Q: A tryptophan sits on a helix at this site, alongside a leucine and a phenylalanine. The target is a response regulatory domain-containing protein from Winkia.

Target sequence: MASEQNPVELLVYSDDKETRETIITAVGHRPGKGLPPVRWHEVATPVAALEAVEEKVFPVAVLDGETAKTSGLVLAKTIADTIDEDHIPAFIFTIARPQDQWLANFSKAAACVPLPIDPKQMQEAVAEVLRQKQ

Starting minibinder: SMVEIMRQLVEVFKKMSLDEQREFYEEFRQYLEMLEEFGWIDEEEKEELEELLEEAKEFLEEREANN

This is the structural model for those sequences.
Amino acid sequence: MASEQNPVELLVYSDDKETRETIITAVGHRPGKGLPPVRWHEVATPVAALEAVEEKVFPVAVLDGETAKTSGLVLAKTIADTIDEDHIPAFIFTIARPQDQWLANFSKAAACVPLPIDPKQMQEAVAEVLRQKQ
Amino acid sequence: SMVEIMRQLVEVFKKMSLDEQREFYEEFRQYLEMLEEFGWIDEEEKEELEELLEEAKEFLEEREANN
Repeated sequence: MASEQNPVELLVYSDDKETRETIITAVGHRPGKGLPPVRWHEVATPVAALEAVEEKVFPVAVLDGETAKTSGLVLAKTIADTIDEDHIPAFIFTIARPQDQWLANFSKAAACVPLPIDPKQMQEAVAEVLRQKQ
Repeated sequence: SMVEIMRQLVEVFKKMSLDEQREFYEEFRQYLEMLEEFGWIDEEEKEELEELLEEAKEFLEEREANN
């Protein structure tokens, strides 16, 4: 059953290195049973994120909503409006408060994870979205 | 903050196509109405979001008048 699988490549955006590391660690090498291992492409700026999604297909992007400059929610809207549809990832956002969920809905989030990041919640969000794409 | 995120989204809106701007404005208006109805924003947030909605409305009206 657990044959060797090619890793899926996921995108993580935040201008804060510790936030990116927290997300990567929370999701782990295999985010759930029956799912492939994951590999991360890290970006710290909107320009780098846009370049990455143009060049590769990421099934999931985890975008930090609470960056110091460009919010991941704003980046997601830019991606959805300017990038070829087949290159648009499913978006998972971090948000400051549960009641800020409306911003994520406005940006057509697949899921949201409130800050501070609960590792189990982040892992489950990524795993669920990946299952939907299988 | 939520207001600052929405301020940035309005700047993105200004670069959208006319059809996308109309959709953005209507969605923003609907969400703000809901937030006010349920009391999910405080008075300061409400005032700032209303100013942003008015900014988006004026931008859209001016663009429609010139097209």

How do they meet?

A: The binder's first two helices cover the target's Val74, Trp102, Leu103 and Phe106. Swaps are always in the binder, and every residue numbered above 60 here is the target's. All structures and outcomes are computed predictions, not laboratory measurements.

Q: The first trial combines Met2→Pro and Phe28→His. Met2 rests against Asp100, Trp102 and Leu103, while Phe28 grazes Phe106. What happens?

A: The design ranks lower, with no reliable pose. Proline may disturb the first helix, or histidine may weaken the binder's core. The start remains the running best.

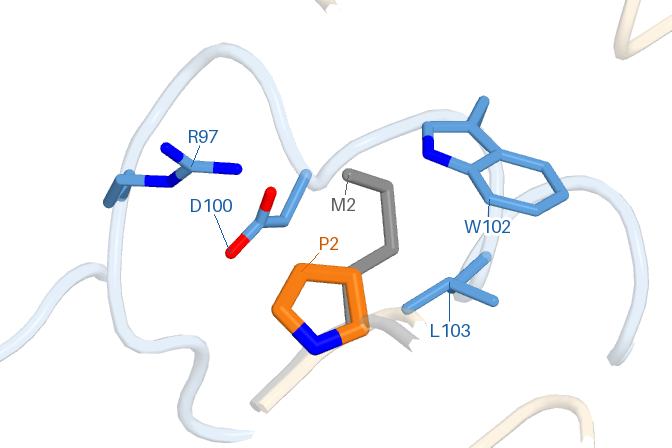
Met2→Pro, overlaid on the earlier pose near Asp100, Trp102 and Leu103, with old side chain gray, new orange and target blue. Here and below, any dashes link polar atoms that lie close in one sampled model; the text goes by what most predictions agree on, which may be fewer bonds.

Q: What about Glu4→Arg, where the first-helix glutamate has no steady contact?

A: A large predicted gain makes this the running best. Arg4 hydrogen-bonds to the backbone of Thr67 and Lys69 in a target loop. Those bonds may help, as may simply removing a negative charge.

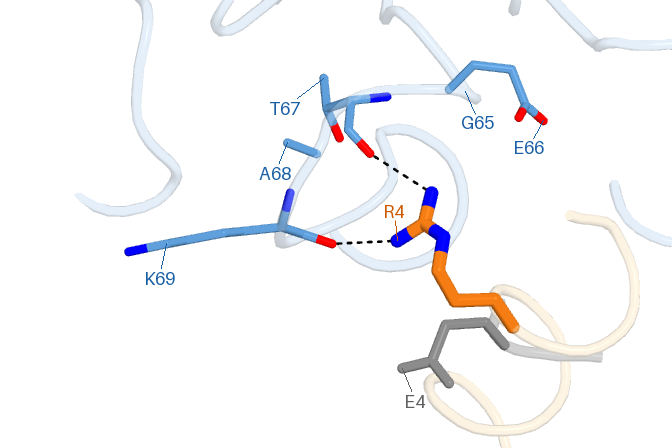
Glu4→Arg beside Thr67, Ala68 and Lys69.

Q: Next come Met2→Asp and Glu27→Phe. Met2 still lies on Asp100, Trp102 and Leu103; Glu27, on the second helix, only brushes Phe106.

A: The modelled interface improves, and both swaps carry forward. Asp2 forms a salt bridge with Arg97 and a hydrogen bond with Gln99, while Phe27 covers Trp102, Leu103 and Phe106. The pose shifts, bringing Leu9 and Val12 against Lys77 and costing Arg4 its Thr67 bond. Charge pairing and hydrophobic burial could both contribute.

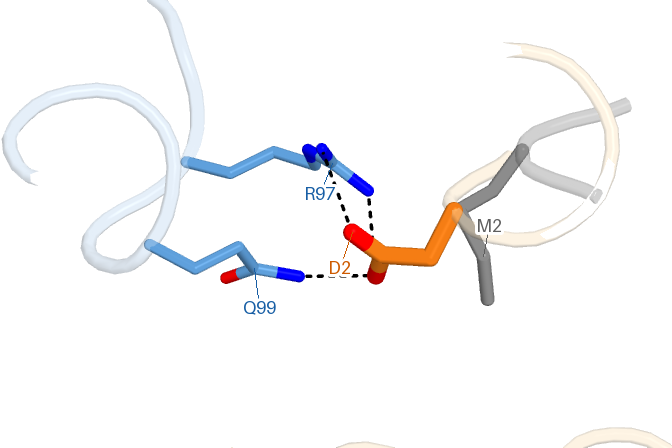
Met2→Asp near Arg97 and Gln99, with the old binder overlaid on the new pose.

Q: And Met34→Asp? This second-helix methionine leans on Trp102.

A: It is expected to be a weaker binder. Asp34 hydrogen-bonds to Trp102 and Phe38 now touches that ring, but a charged group probably covers it less well than methionine.

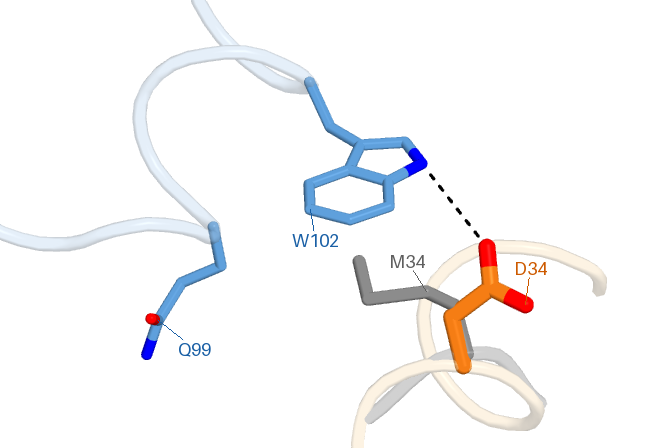
Met34→Asp beside Gln99 and Trp102.

Q: Take Ile5→Tyr with Phe27→Asn. Ile5 contacts Leu103, and Phe27 spans Trp102, Leu103 and Phe106.

A: The predicted loss is large, and no dependable pose emerges. Tyrosine may crowd the interface, and asparagine may leave the hydrophobic patch uncovered.

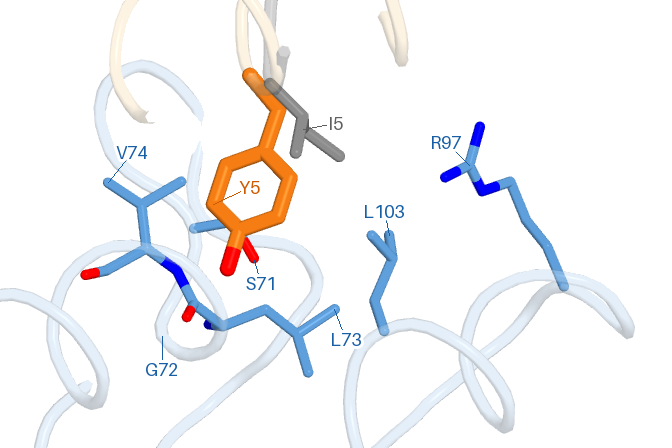
Ile5→Tyr, overlaid on the earlier pose near Leu73, Val74 and Leu103.

Q: How about Phe24→Tyr and Tyr31→Arg, both on the second helix? Phe24 meets Phe106; Tyr31 lies across Gln99, Trp102 and Leu103.

A: This ranks far lower, with its placement uncertain. Both swaps add polarity against hydrophobic surface, so either could be responsible.

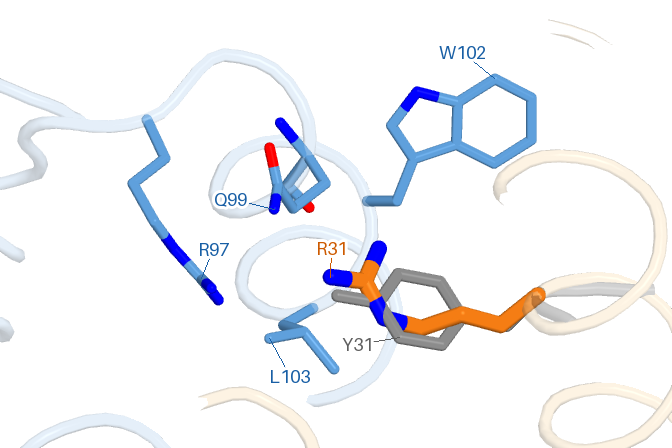
Tyr31→Arg, overlaid on the earlier pose near Gln99, Trp102 and Leu103.

Q: Now Asp2→Gly and Glu20→Asp. Asp2 engages Arg97 and Gln99, and Glu20 sits near the like-charged Asp81.

A: The modelled interface deteriorates sharply. Gly2 only skims the target, Asp20 keeps the charge mismatch, and Val12, Tyr31 and Trp40 each lose a contact, though others appear around the first helix. The missing salt bridge is a plausible cause, but it isn't isolated.

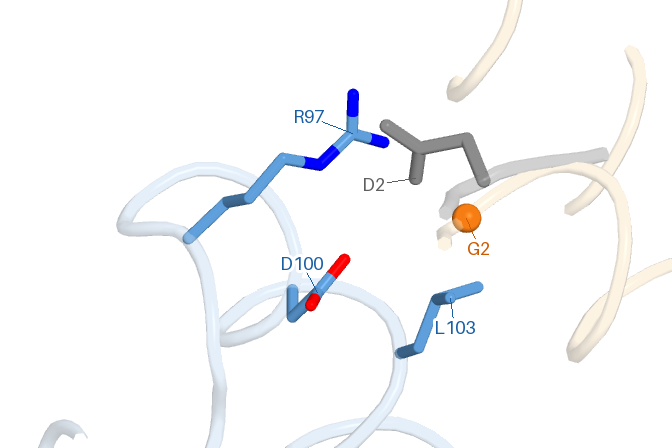
Asp2→Gly near Arg97, Asp100 and Leu103, with the old binder overlaid on the new pose.

Q: What of Ser1→Glu with Leu9→Ser? Ser1, at the binder's tip, hardly reaches Arg97, while Leu9 nestles against Val74 and Lys77.

A: The pair is predicted to diminish binding greatly, and no clear pose results. Serine would leave a gap where leucine fits, although Glu1 may also hurt.

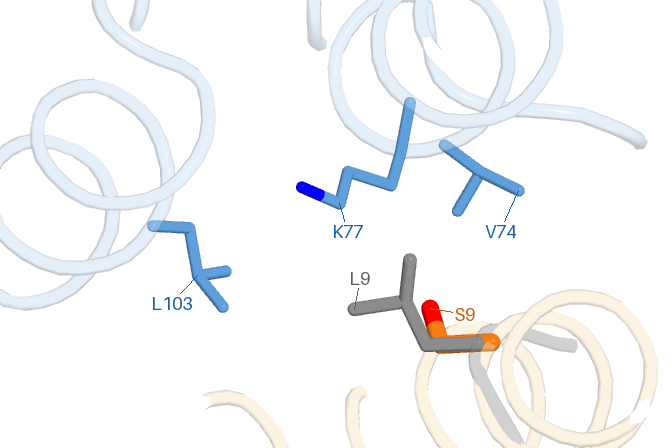
Leu9→Ser, overlaid on the earlier pose near Val74, Lys77 and Leu103.

Q: Suppose Ile5→Met and Phe27→Leu. Ile5 touches Leu103, and Phe27 covers that leucine and both neighboring aromatic rings.

A: That is a large predicted loss, without a trustworthy pose. Both replacements are hydrophobic, so shape seems to matter at one or both positions.

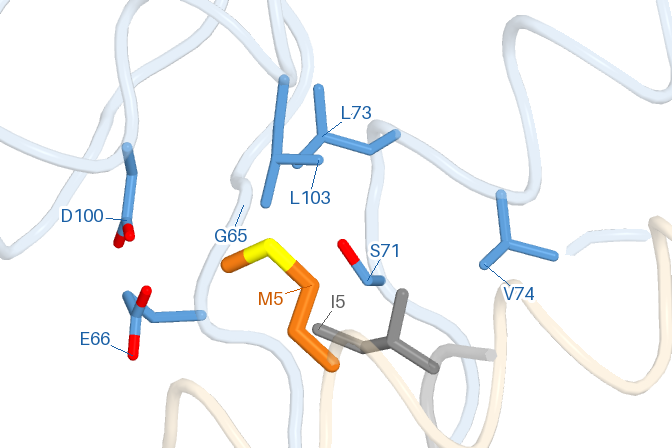
Ile5→Met near Leu73, Val74 and Leu103.

Q: Then Asp2→Gln and Val12→Lys? Asp2 bonds with Arg97 and Gln99; Val12, on the first helix, rests against Lys77.

A: It ranks much lower and finds no convincing pose. Glutamine cannot form the salt bridge, and Lys12 would bring a positive charge toward Lys77. Either might explain it.

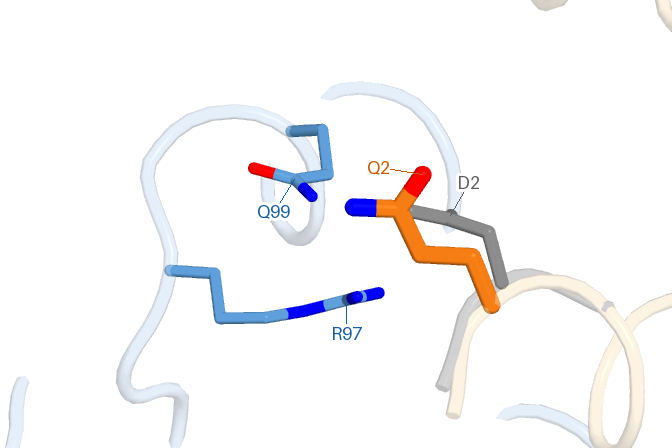
Asp2→Gln, overlaid on the earlier pose near Arg97 and Gln99.

Q: What does Phe24→Tyr do alone, given the ring's contact with Phe106?

A: It is expected to be a much weaker binder. Tyr24 keeps Phe106, touches Lys77 and hydrogen-bonds to Asp81, but Val12 loses Lys77 and Tyr31 loses Gln99. Accommodating the hydroxyl may disturb nearby packing. This swap could also account for the earlier loss alongside Tyr31→Arg.

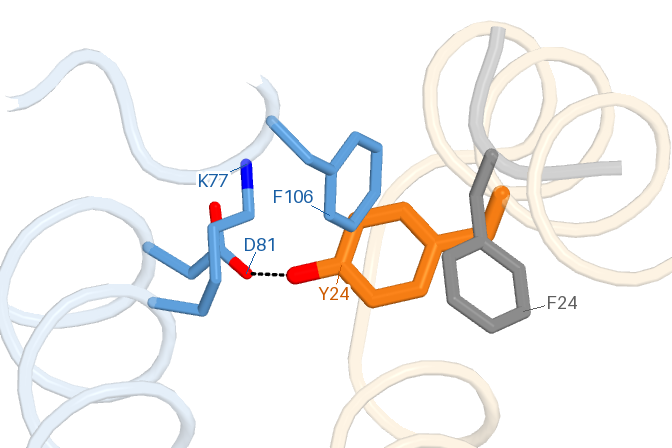
Phe24→Tyr beside Lys77, Asp81 and Phe106.

Q: Consider Lys15→Thr and Trp40→Tyr. Lys15, on the first helix, has no stable partner; Trp40, in a loop, lies on Pro98 and Gln99.

A: Together they are predicted to boost binding, and both join the running best. Thr15 hydrogen-bonds to Asp81 and Tyr40 keeps the tryptophan's contacts, while Val12 reaches Asp81 and Met34 reaches Gln99. The edges may fit more snugly, though neither swap can take sole credit.

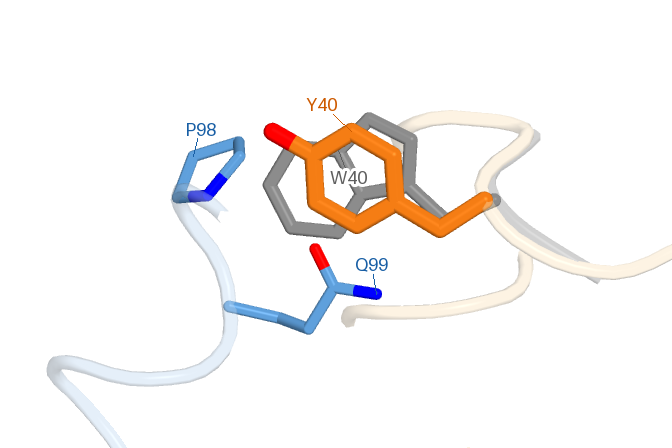
Trp40→Tyr beside Pro98 and Gln99.

Q: And Thr15→Asn, where threonine makes that bond to Asp81?

A: The ranking is essentially unchanged, so threonine stays. Asn15 scarcely touches Asp81, suggesting the bond is dispensable.

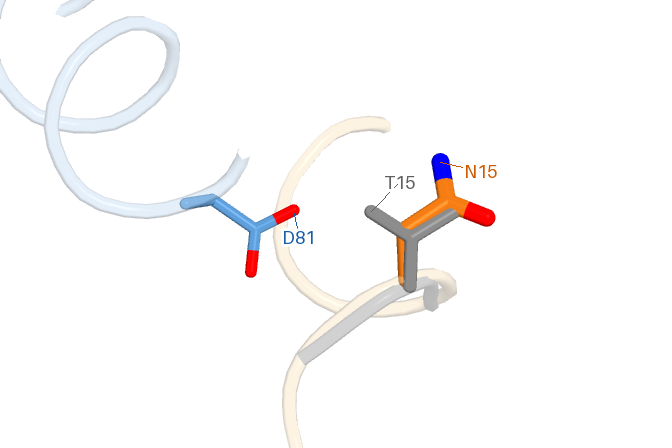
Thr15→Asn beside Asp81.

Q: What about Tyr31→Trp? The tyrosine contacts Gln99, Trp102 and Leu103.

A: A large predicted loss follows. Trp31 keeps Trp102 and Leu103 but not Gln99, Val12 leaves Asp81, and Asp2 ends up near the like-charged Asp100. The bigger ring probably nudges the binder out of position.

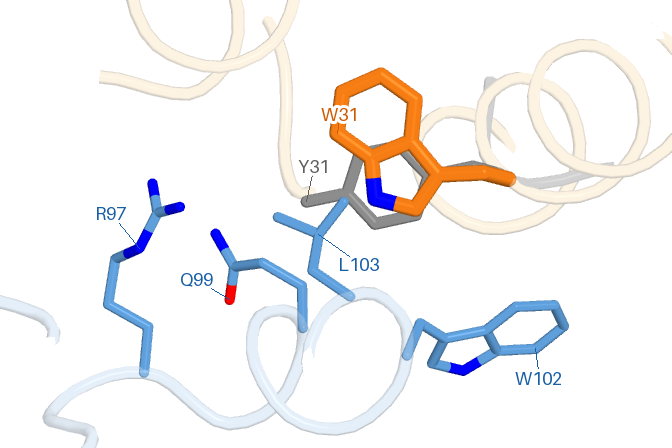
Tyr31→Trp among Gln99, Trp102 and Leu103.

Q: Next are Leu9→Met and Val12→Ala. Leu9 meets Val74 and Lys77, and Val12 meets Lys77 and Asp81.

A: The modelled interface deteriorates. Met9 holds only Val74, Ala12 just brushes Val74 and Thr78, and Thr15 loses its bond. Met16 picks up Lys77 and Gln8 bonds to Ser71's backbone, but the original branched pair seems to fill this surface better.

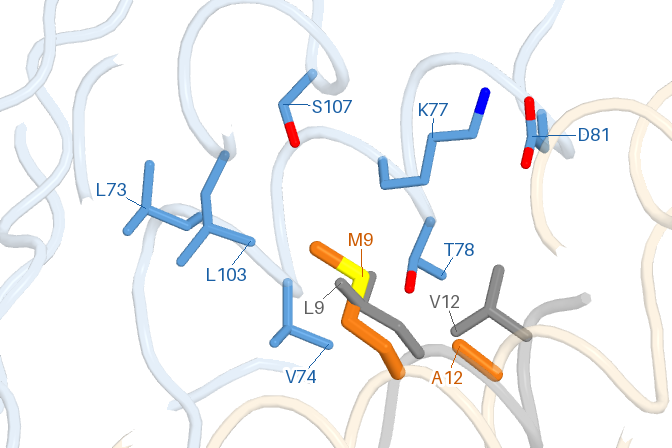
Leu9→Met and Val12→Ala near Val74, Lys77, Thr78 and Asp81.

Q: How do Ser1→Glu and Met6→Val fare? Ser1 grazes Arg97, and Met6 grazes Leu103.

A: They rank far lower. Glu1 lies against Arg97 without a salt bridge, Val6 has no steady contact, and Ile5 and Val12 lose Leu103 and Asp81, respectively. Valine may destabilize the helix, but Glu1 appears in both of its trials' large losses, leaving the cause open.

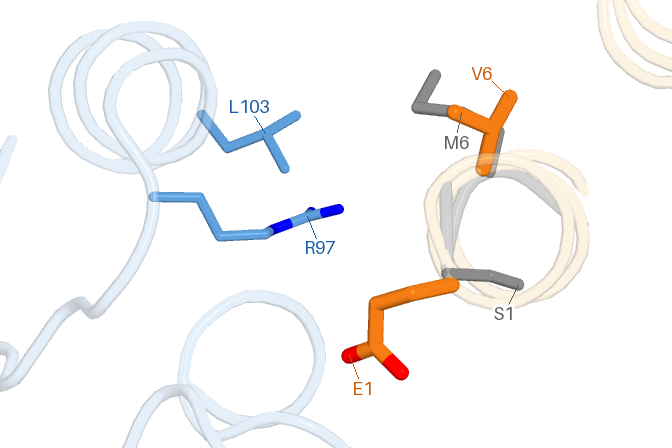
Ser1→Glu and Met6→Val near Arg97 and Leu103.

Q: And Gln8→Leu? This first-helix glutamine hydrogen-bonds to Lys69's backbone and leans on Val74.

A: Predicted binding holds about level, and glutamine stays. Leu8 keeps only Val74, so the bond may add little, or hydrophobic contact may compensate.

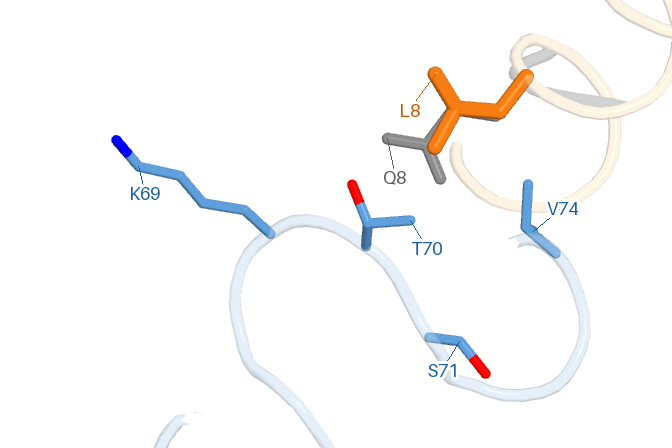
Gln8→Leu beside Lys69, Ser71 and Val74.

Q: What about Arg4→Leu? In the running best, Arg4 bonds to Ala68's backbone.

A: It ranks about the same, and arginine stays. Leu4 only skims Ala68 and Lys69, while Ile5 gains Ser71. The earlier gain here may owe more to removing glutamate than to adding arginine, though the pose has since shifted.

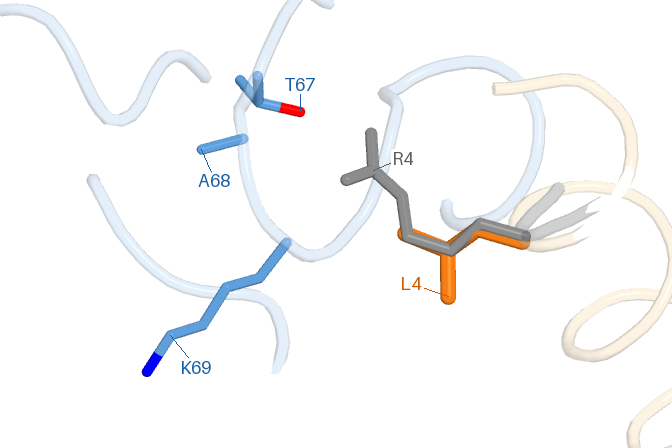
Arg4→Leu beside Thr67, Ala68 and Lys69.

Q: Which design is best overall?

A: The one carrying Met2→Asp, Glu4→Arg, Lys15→Thr, Glu27→Phe and Trp40→Tyr. It ranks far higher than the start, with a confidently predicted interface.

Final sequence: SDVRIMRQLVEVFKTMSLDEQREFYEFFRQYLEMLEEFGYIDEEEKEELEELLEEAKEFLEEREANN

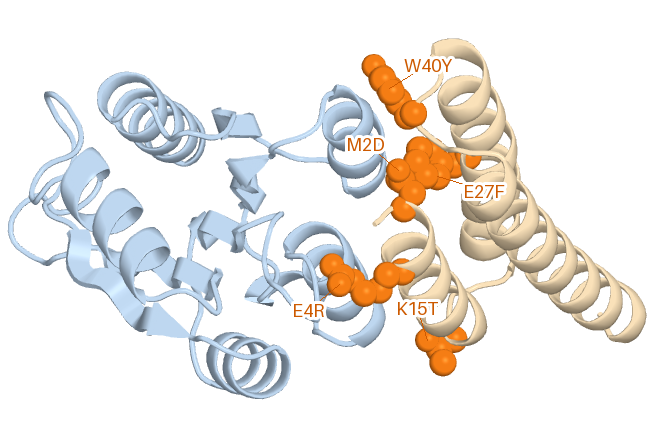
The final complex, target pale blue and binder pale orange, with side chains that differ from the start as orange spheres.

Q: So what does this target want from a binder?

A: The predictions favor closely fitted hydrophobic cover over Trp102, Leu103 and Phe106, supplied by the binder's Phe24, Phe27, Tyr31 and Met34. They also favor branched Ile5, Leu9 and Val12 along Leu103, Val74 and Lys77, and Asp2 facing Arg97, although the evidence for these and Phe27 comes from paired swaps.

The rim appears more tolerant. Position 4 takes arginine or leucine, 8 takes glutamine or leucine, and 15 takes threonine or asparagine, while an aromatic ring at 40 covers Pro98 and Gln99.

The predictions disfavor glutamate at 4, a hydroxyl on the ring at 24, a larger ring at 31 and an acid at 34. Above all, they argue against disturbing the central packing just to gain a hydrogen bond.